Our target is a bacterial protein containing a resolvase/invertase-type recombinase catalytic domain, and the sequence we work with is: MLRLAVYARVNSDDQAERGTIENQLEFACKYADLHQLEIVKWYKDDGVTGTILLEARPAGRELLQDAKNGTIDLLLIYRLDRLGRSARIILNSVHDLESDGVKIRSMTEPFDTGDPSGRFLLTILAGVADLERETILERLWYGANRAARSGKWLGGIVPVWLPRRQ

Our starting point is a 72-residue minibinder: PPPTPAEQAEYNRIVALALEFLKGLLKIFTGNDEAADAFIRRLSRIAEGYSTTEDFADTAIRETKAFLRRNQ

Co-folded model of the target and the binder:
Amino acid sequence: MLRLAVYARVNSDDQAERGTIENQLEFACKYADLHQLEIVKWYKDDGVTGTILLEARPAGRELLQDAKNGTIDLLLIYRLDRLGRSARIILNSVHDLESDGVKIRSMTEPFDTGDPSGRFLLTILAGVADLERETILERLWYGANRAARSGKWLGGIVPVWLPRRQ
Amino acid sequence: PPPTPAEQAEYNRIVALALEFLKGLLKIFTGNDEAADAFIRRLSRIAEGYSTTEDFADTAIRETKAFLRRNQ
């Protein structure tokens, strides 16, 4: 049985945001009904910016913990920007979820980590993230020094698809 | 050896989907929809010169980096 979860996020600036949490959840319900899937859990970060790591968001942190515990097979998101607003944040989110066996699918965009097109996109994003290599290395260093933020980085070594070479 | 028609069709499918998705991300990263649309049209034409994502990857990365530098 496929264990399906939904992650929804909106910024605190309601005047600029067109989608509400409720709109994303309603879309997910219709998607699940169409595919005859059952949503087992909802993760909602209302009024949370996409410029911080998923682990720094209240529901994002819970999502990552549940993924680590092996309770989720597939994560639905409305759009990829619900995971983050930069290549680095998106790649970190995808890496953290995928390393715990969670596939990711956008309901409104042709992104699916289970397809070769999704894998090719991730290759491009990894190369682009190299532009900010110093920032990525700094975050890994801070992550290792903060036990409360432990997770795949402390236990799983730096991901091979991130640029960390000499 | 030259690609079979089936191999070329699969490459074309993979690239089309990935670049359409990349377009959406570039709009988010830059806030400039018209620039992202134009860039992806150009990158798609460049992709026609390749038959595997492995061969196209370095060019796709280089061009995307250059686009982001110009449109920050």

The site is largely helical. The target offers a hydrophobic strip made of F120, L121, I124, L125, V128 and L131. At one end lie P110, F111, S117 and the acidic E109 and D115, and alongside runs a stretch from L80 to I90 that includes the charged D81 and R85.

The binder meets this surface with its first and third helices. On the first, R13 forms a salt bridge with the target's D115, while I14, L17, A18, F21, L22, L25, I28 and F29 supply packing. The third, from T53 to L68, follows the hydrophobic strip. Each design adds mutations to the best binder so far, which we call the parent. Nothing here is measured: every structure and every outcome is a computed prediction.

We begin with A18N+F21K, and this binder is predicted to stick to the target less well than its parent. F21 rests among the target's L80, E109, P110, F111 and L121. Lysine keeps only L121 and pairs with D115, which R13 releases. N18 adds hydrogen bonding to the target's backbone at S117 and L121. The new polar contacts may not repay the cost of stripping water from these side chains, and we keep the starting design.

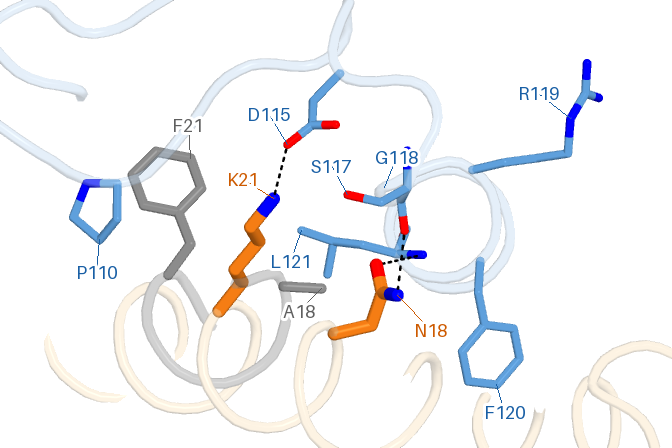
F21K and A18N near the target's D115, S117 and L121, with old side chains in gray, new ones in orange and target residues in blue. Dashes in these pictures mark polar contacts in a single prediction; the discussion ignores those that don't recur across predictions.

Next comes L17V+F21M, and per the model, binding moves sharply upward. V17 touches the target's P110 and S117, just as leucine does. M21 holds on to P110, F111 and L121, trading L80 and E109 for S117. The backbone of the binder's I14 gains a hydrogen bond to S117, while the R13 salt bridge goes. Slimmer side chains may let the helix settle more comfortably, though we cannot divide the credit between them. This becomes the parent.

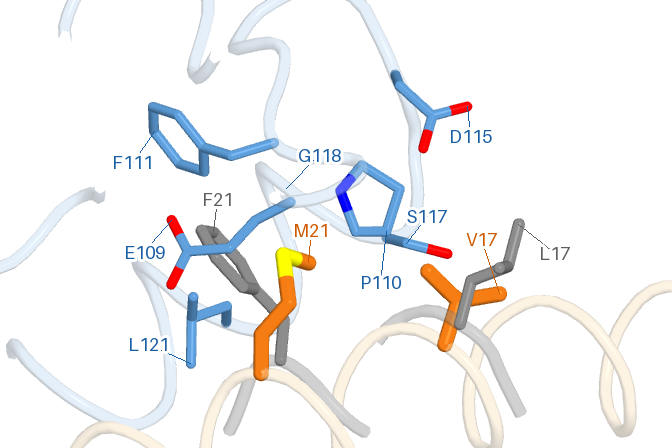
F21M and L17V beside the target's P110, F111, S117 and L121.

The L22I variant looks like a worse binder than the parent in the prediction. Either side chain reaches the target's L121 and I124, but the binder's I14, A18 and M21 now lose interactions with S117, even as the R13 salt bridge returns. Isoleucine branches right next to the backbone, which may nudge the helix out of its seat. We keep leucine.

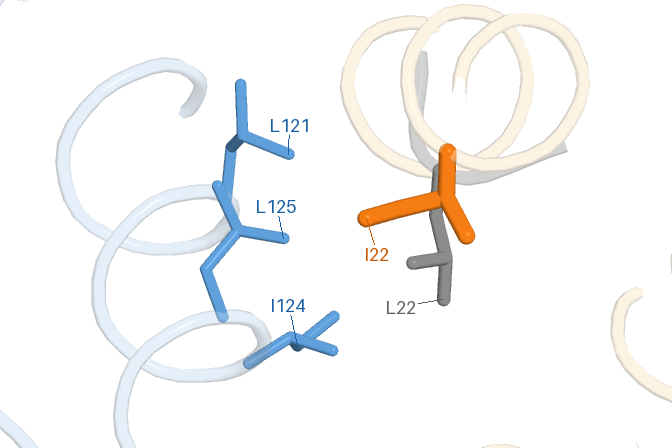
L22I against the target's L121, I124 and L125.

The binder bearing L25F is expected to hold the target far more weakly than the parent. L25 sits in a hydrophobic pocket lined by the target's L80, I90, L121 and L125. Phenylalanine reaches only I90 and L125, and the binder's F29 loses I90. The ring is suitably greasy, so its size and shape are the likely trouble.

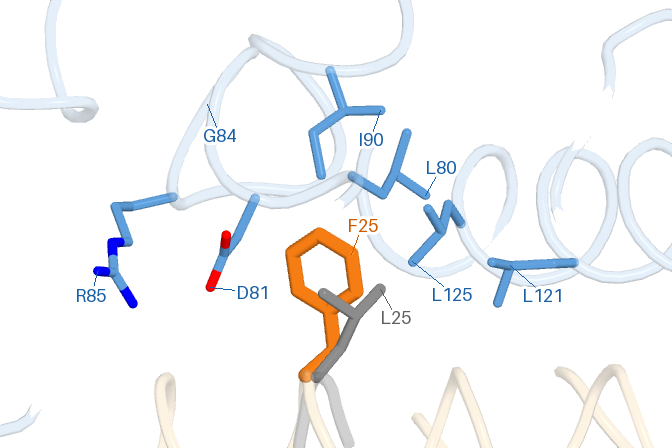
L25F among the target's L80, I90, L121 and L125.

After V17I, modelled binding moves neither up nor down to any real extent. Isoleucine meets the same target residues as valine, P110 and S117, and its extra carbon finds no new partner. The parent stays.

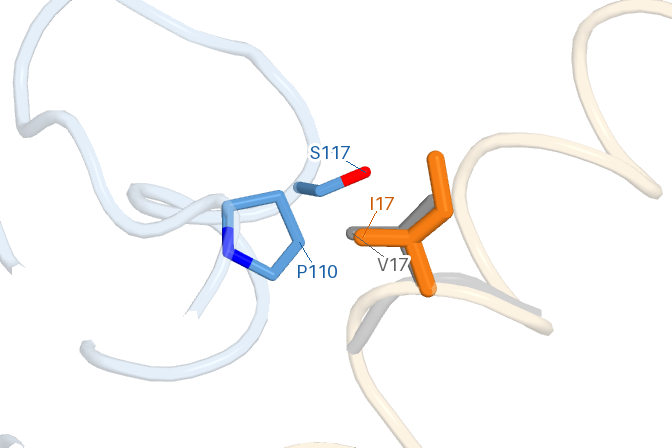
V17I next to the target's P110 and S117.

The L22P+F29V+A60L variant looks, by computation, like a much worse binder than the parent. It cannot be placed reliably on the target, so we have only the old contacts to reason from. L22 and A60 both face the target's I124, and F29 covers R85, S86, A87 and I90. Proline can break a helix, valine removes a broad ring, and leucine may crowd a tight spot. Any of these could contribute.

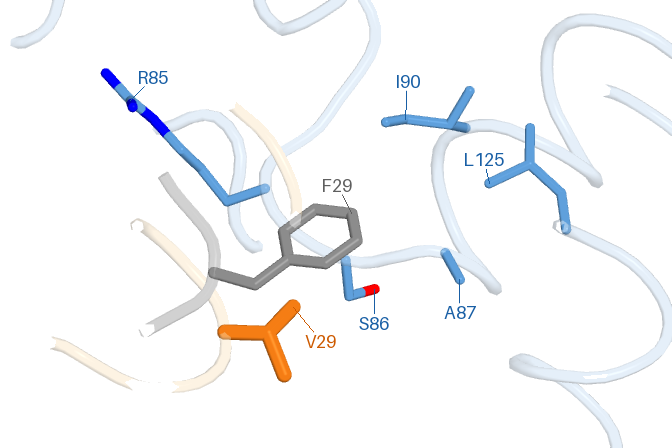
F29V with the target's R85, S86, A87 and I90.

With R13M+L25Y, the binder is predicted to stick far less well than the parent. Position 13 only grazes the target's S117, before and after. Y25 hydrogen-bonds to the backbone of L80 and D81 but leaves I90, L121 and L125 behind, and the binder's I28 and F29 lose some packing too. Given what phenylalanine does here, the vacated pocket is the likelier culprit.

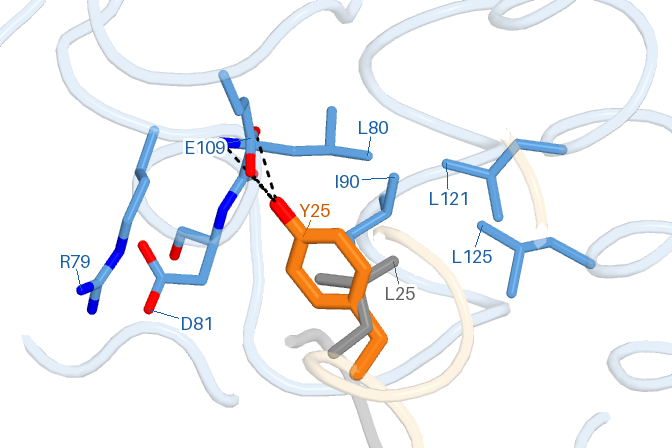
L25Y with the target's L80, D81, I90 and L125.

Now take M21E+L22H, where computed binding moves downward from the parent. E21 brings a negative charge close to the target's E109 and gives up methionine's contacts with P110 and S117. H22 still meets L121 and I124, but offers these hydrophobic residues a polar ring. Both changes are plausible liabilities, and neither is kept.

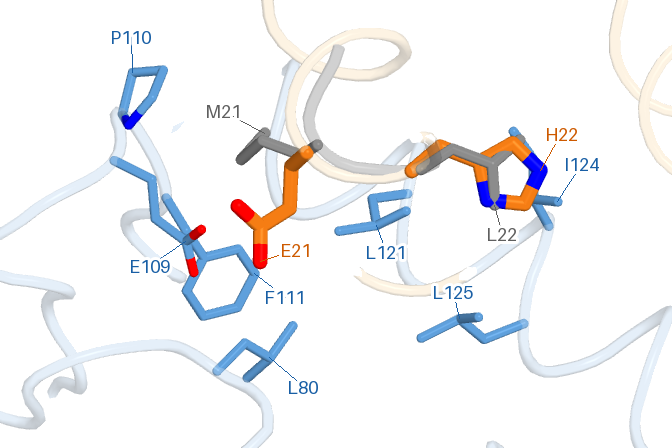
M21E and L22H near the target's E109, F111, L121 and I124.

The E54D variant is modelled as neither a better nor a worse binder than the parent. This third-helix position has no lasting contact with the target in either form, and the charge is unchanged. We stay with E54.

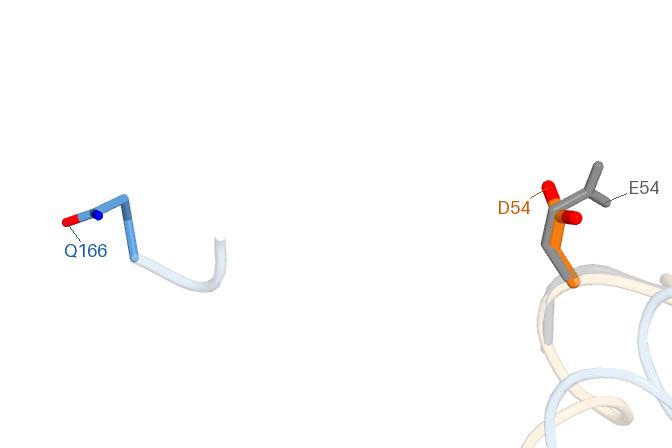
E54D shown with the target's Q166.

The binder bearing V17D is predicted to stick better than the parent. Aspartate keeps the contact with the target's P110 and drops S117, and R13 regains its salt bridge to D115, while a little packing is lost elsewhere. D17 lies one helical turn from R13 and might help orient it. But remember that the bridge also returns with L22I, so it cannot be the whole explanation. We carry D17 forward in the new parent.

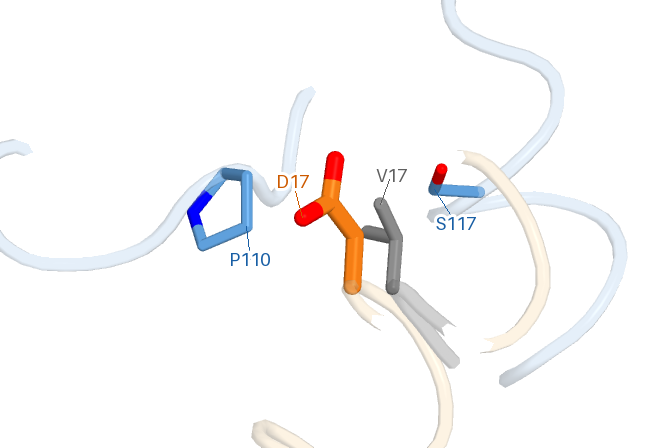
V17D beside the target's P110 and S117.

Per the model, L22M+I28V+F56E sends binding steeply downward. M22 extends to the target's L125, and V28 keeps D81 and R85 while adding a backbone hydrogen bond to R85. However, the F56 ring no longer lies against the target's F120, which glutamate scarcely reaches, and the R13 salt bridge is lost. Losing that aromatic pairing is a reasonable suspect, although this design does not isolate it.

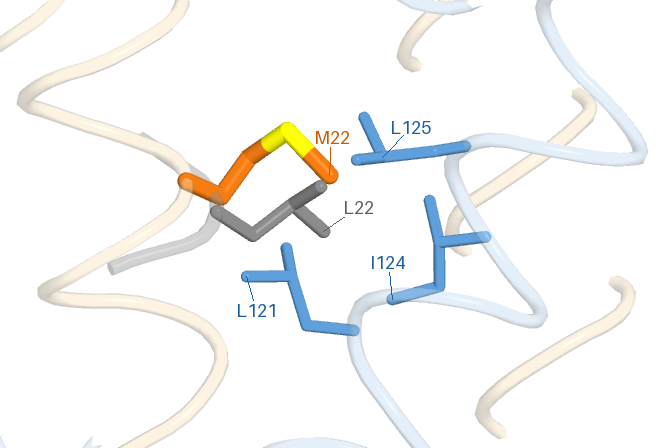
L22M against the target's L121, I124 and L125.

The L25E+F56N variant looks like a far poorer binder than the parent in the calculation, which settles on no trustworthy arrangement for the complex. In the parent, L25 touches the target's D81, I90, L121 and L125, and F56 touches F120. An acid presumably fits badly among hydrophobic residues and beside an aspartate, and asparagine is a poor substitute for a ring.

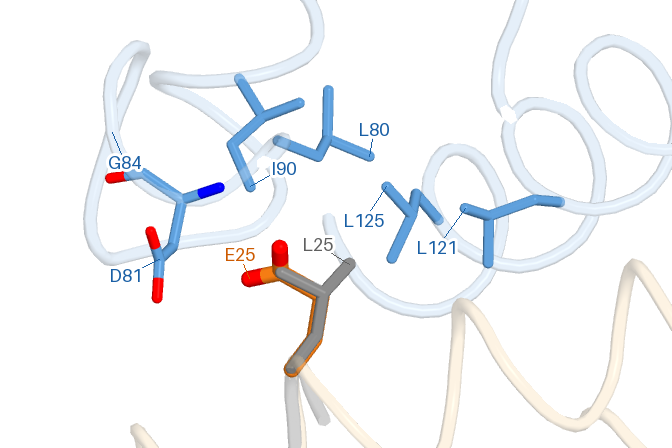
L25E, laid onto the parent's pose, near the target's D81, I90, L121 and L125.

The binder carrying L25W+I28Q+R69L is expected to grip the target much more weakly than the parent. W25 turns toward the target's S86 and A87 and leaves D81, I90 and L121. The binder's F29, in turn, loses R85, S86 and A87 and meets E132, as though tryptophan has pushed it aside. Q28 gains a hydrogen bond to D81 and L69 preserves the contact with L131, apparently without making up the difference.

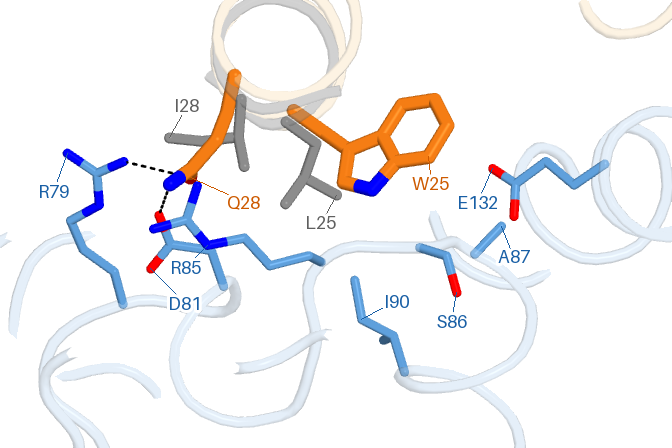
L25W and I28Q among the target's D81, R85, S86 and A87.

After R13T+D17K, predicted binding falls below the parent's. T13 loses touch with the target, so the salt bridge to D115 disappears, while K17 lies along P110 and S117. We have both removed the arginine and reversed the charge at a position where aspartate helps, and either could account for the drop.

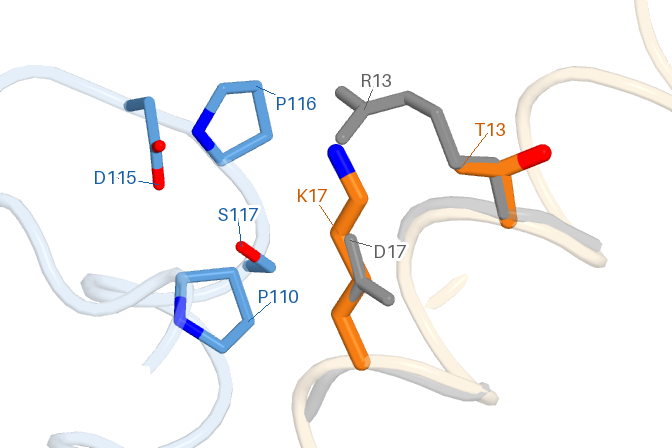
D17K and R13T near the target's P110, D115 and S117.

The D17E+F29Y variant is modelled as a much worse binder than the parent. The longer acid hydrogen-bonds to the target's S117 but approaches the negative D115. Y29 retains only A87, losing R85, S86 and I90, perhaps because its hydroxyl does not fit where the ring normally sits. Both mutations seem conservative on paper, and we cannot tell how the damage is shared.

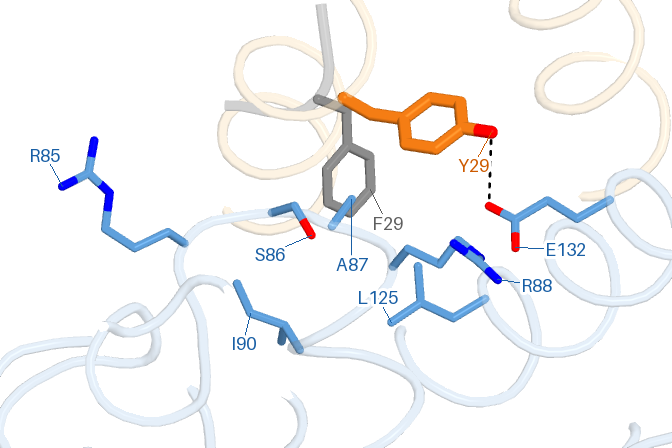
F29Y with the target's R85, S86, A87 and I90.

The binder bearing A18V is predicted to stick about as well as the parent. Valine adds the target's S117 and L121 to alanine's contact with F120, and D17 gains a hydrogen bond to S117. Meanwhile, the R13 salt bridge and the I14 backbone hydrogen bond are lost. Gains and losses seem to cancel, and alanine stays.

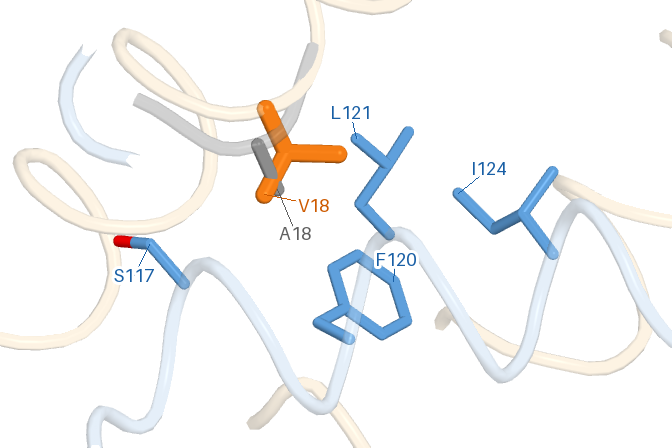
A18V beside the target's S117, F120 and L121.

With V15A+F56D+L68M, computed binding moves downward. Position 15 hardly meets the target either way. D56 all but lets go of the target's F120, and the binder's T53 loses it too, although A57 picks it up. M68 keeps V128 but loses L131, and the R13 salt bridge breaks. Poorer packing along the third helix is a plausible cause, and the parent stands.

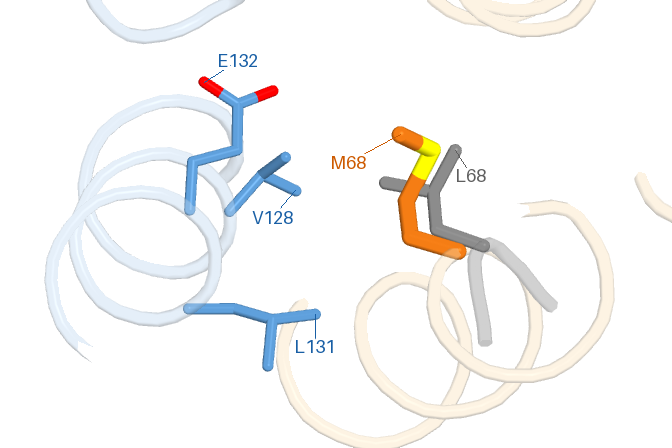
L68M near the target's V128, L131 and E132.

The M21S+I28Y+E48R variant looks like a better binder than the parent in the prediction. Y28 keeps isoleucine's packing against the target's D81 and R85, and adds a hydrogen bond to the target's R9 and a backbone hydrogen bond to R85. S21 only brushes the patch that methionine covers, and R48 makes no stable contact. Nearby, the binder's E20 reaches P110, L25 trades L121 for L80, and D17 comes close to the like-charged D115. Tyrosine is the tempting explanation, but no design tests it alone. All three mutations pass into the new parent.

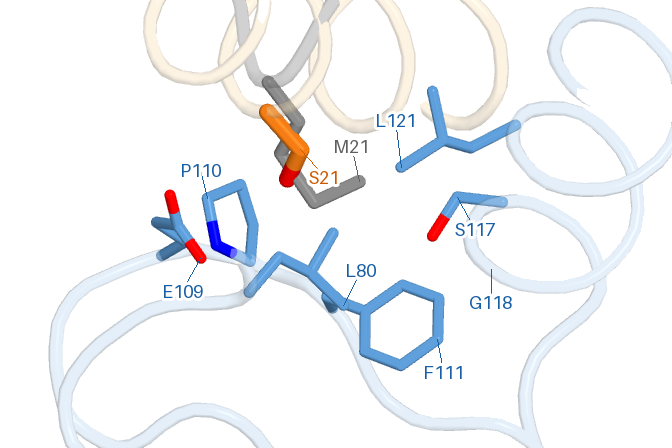
M21S with the target's E109, P110, F111 and L121.

The binder bearing L25R is expected to stick far less well than this parent. Of leucine's target partners, L80, D81, I90 and L125, arginine keeps only L125. The whole binder shifts, and its D17 and E20 come away from P110. A long, charged side chain seems badly matched to this pocket, so L25 stays.

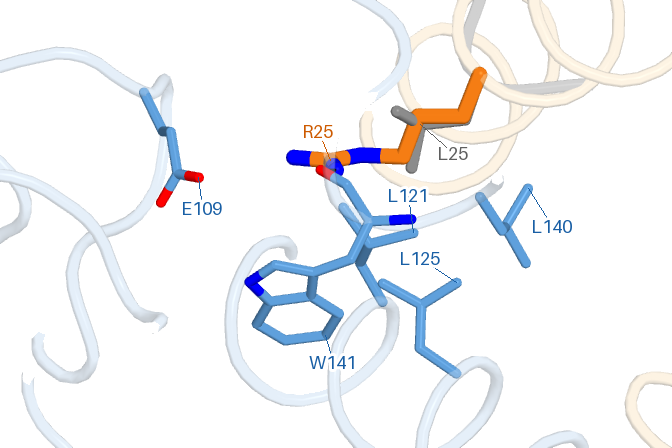
L25R, with the parent laid onto the new pose, near the target's E109, L121 and L125.

That leaves our best design, which differs from the start by L17D+F21S+I28Y+E48R. It is predicted to bind far better than the starting binder, with a confidently modelled interface.

Its sequence is: PPPTPAEQAEYNRIVADALESLKGLLKYFTGNDEAADAFIRRLSRIARGYSTTEDFADTAIRETKAFLRRNQ

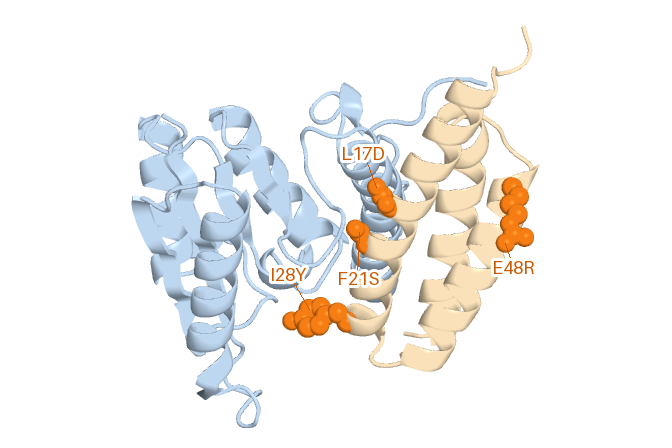
The whole final complex, with the target in pale blue, the binder in pale orange and the side chains that differ from the start as orange spheres.

So what does this target want? Most clearly, the predictions favor leucine at binder position 25, in the pocket around the target's L80, I90 and L125. Every design with an aromatic or charged residue there fares far worse. They also prefer leucine to isoleucine at 22, against L121 and I124. Phenylalanine looks worth keeping at 29, against the stretch from R85 to I90, and at 56, against F120, although that evidence comes from combined mutations. The rest of the third helix covers the target's I124, V128 and L131.

Around this hydrophobic core, the predictions leave room for polar chemistry. They favor aspartate over valine at binder position 17, with R13 nearby to pair with the target's D115, though that bridge alone does not track the outcomes. Tyrosine at 28, reaching the target's R9, belongs to the best combination. At 21, the improved designs carry uncharged methionine or serine, whereas lysine and glutamate appear only in poorer ones. Modest changes at 18 and 54 make little difference. What the predictions warn against is crowding or charging the core, risking a proline in the contact helix, and giving up well-fitted packing at position 25 for the sake of a new hydrogen bond.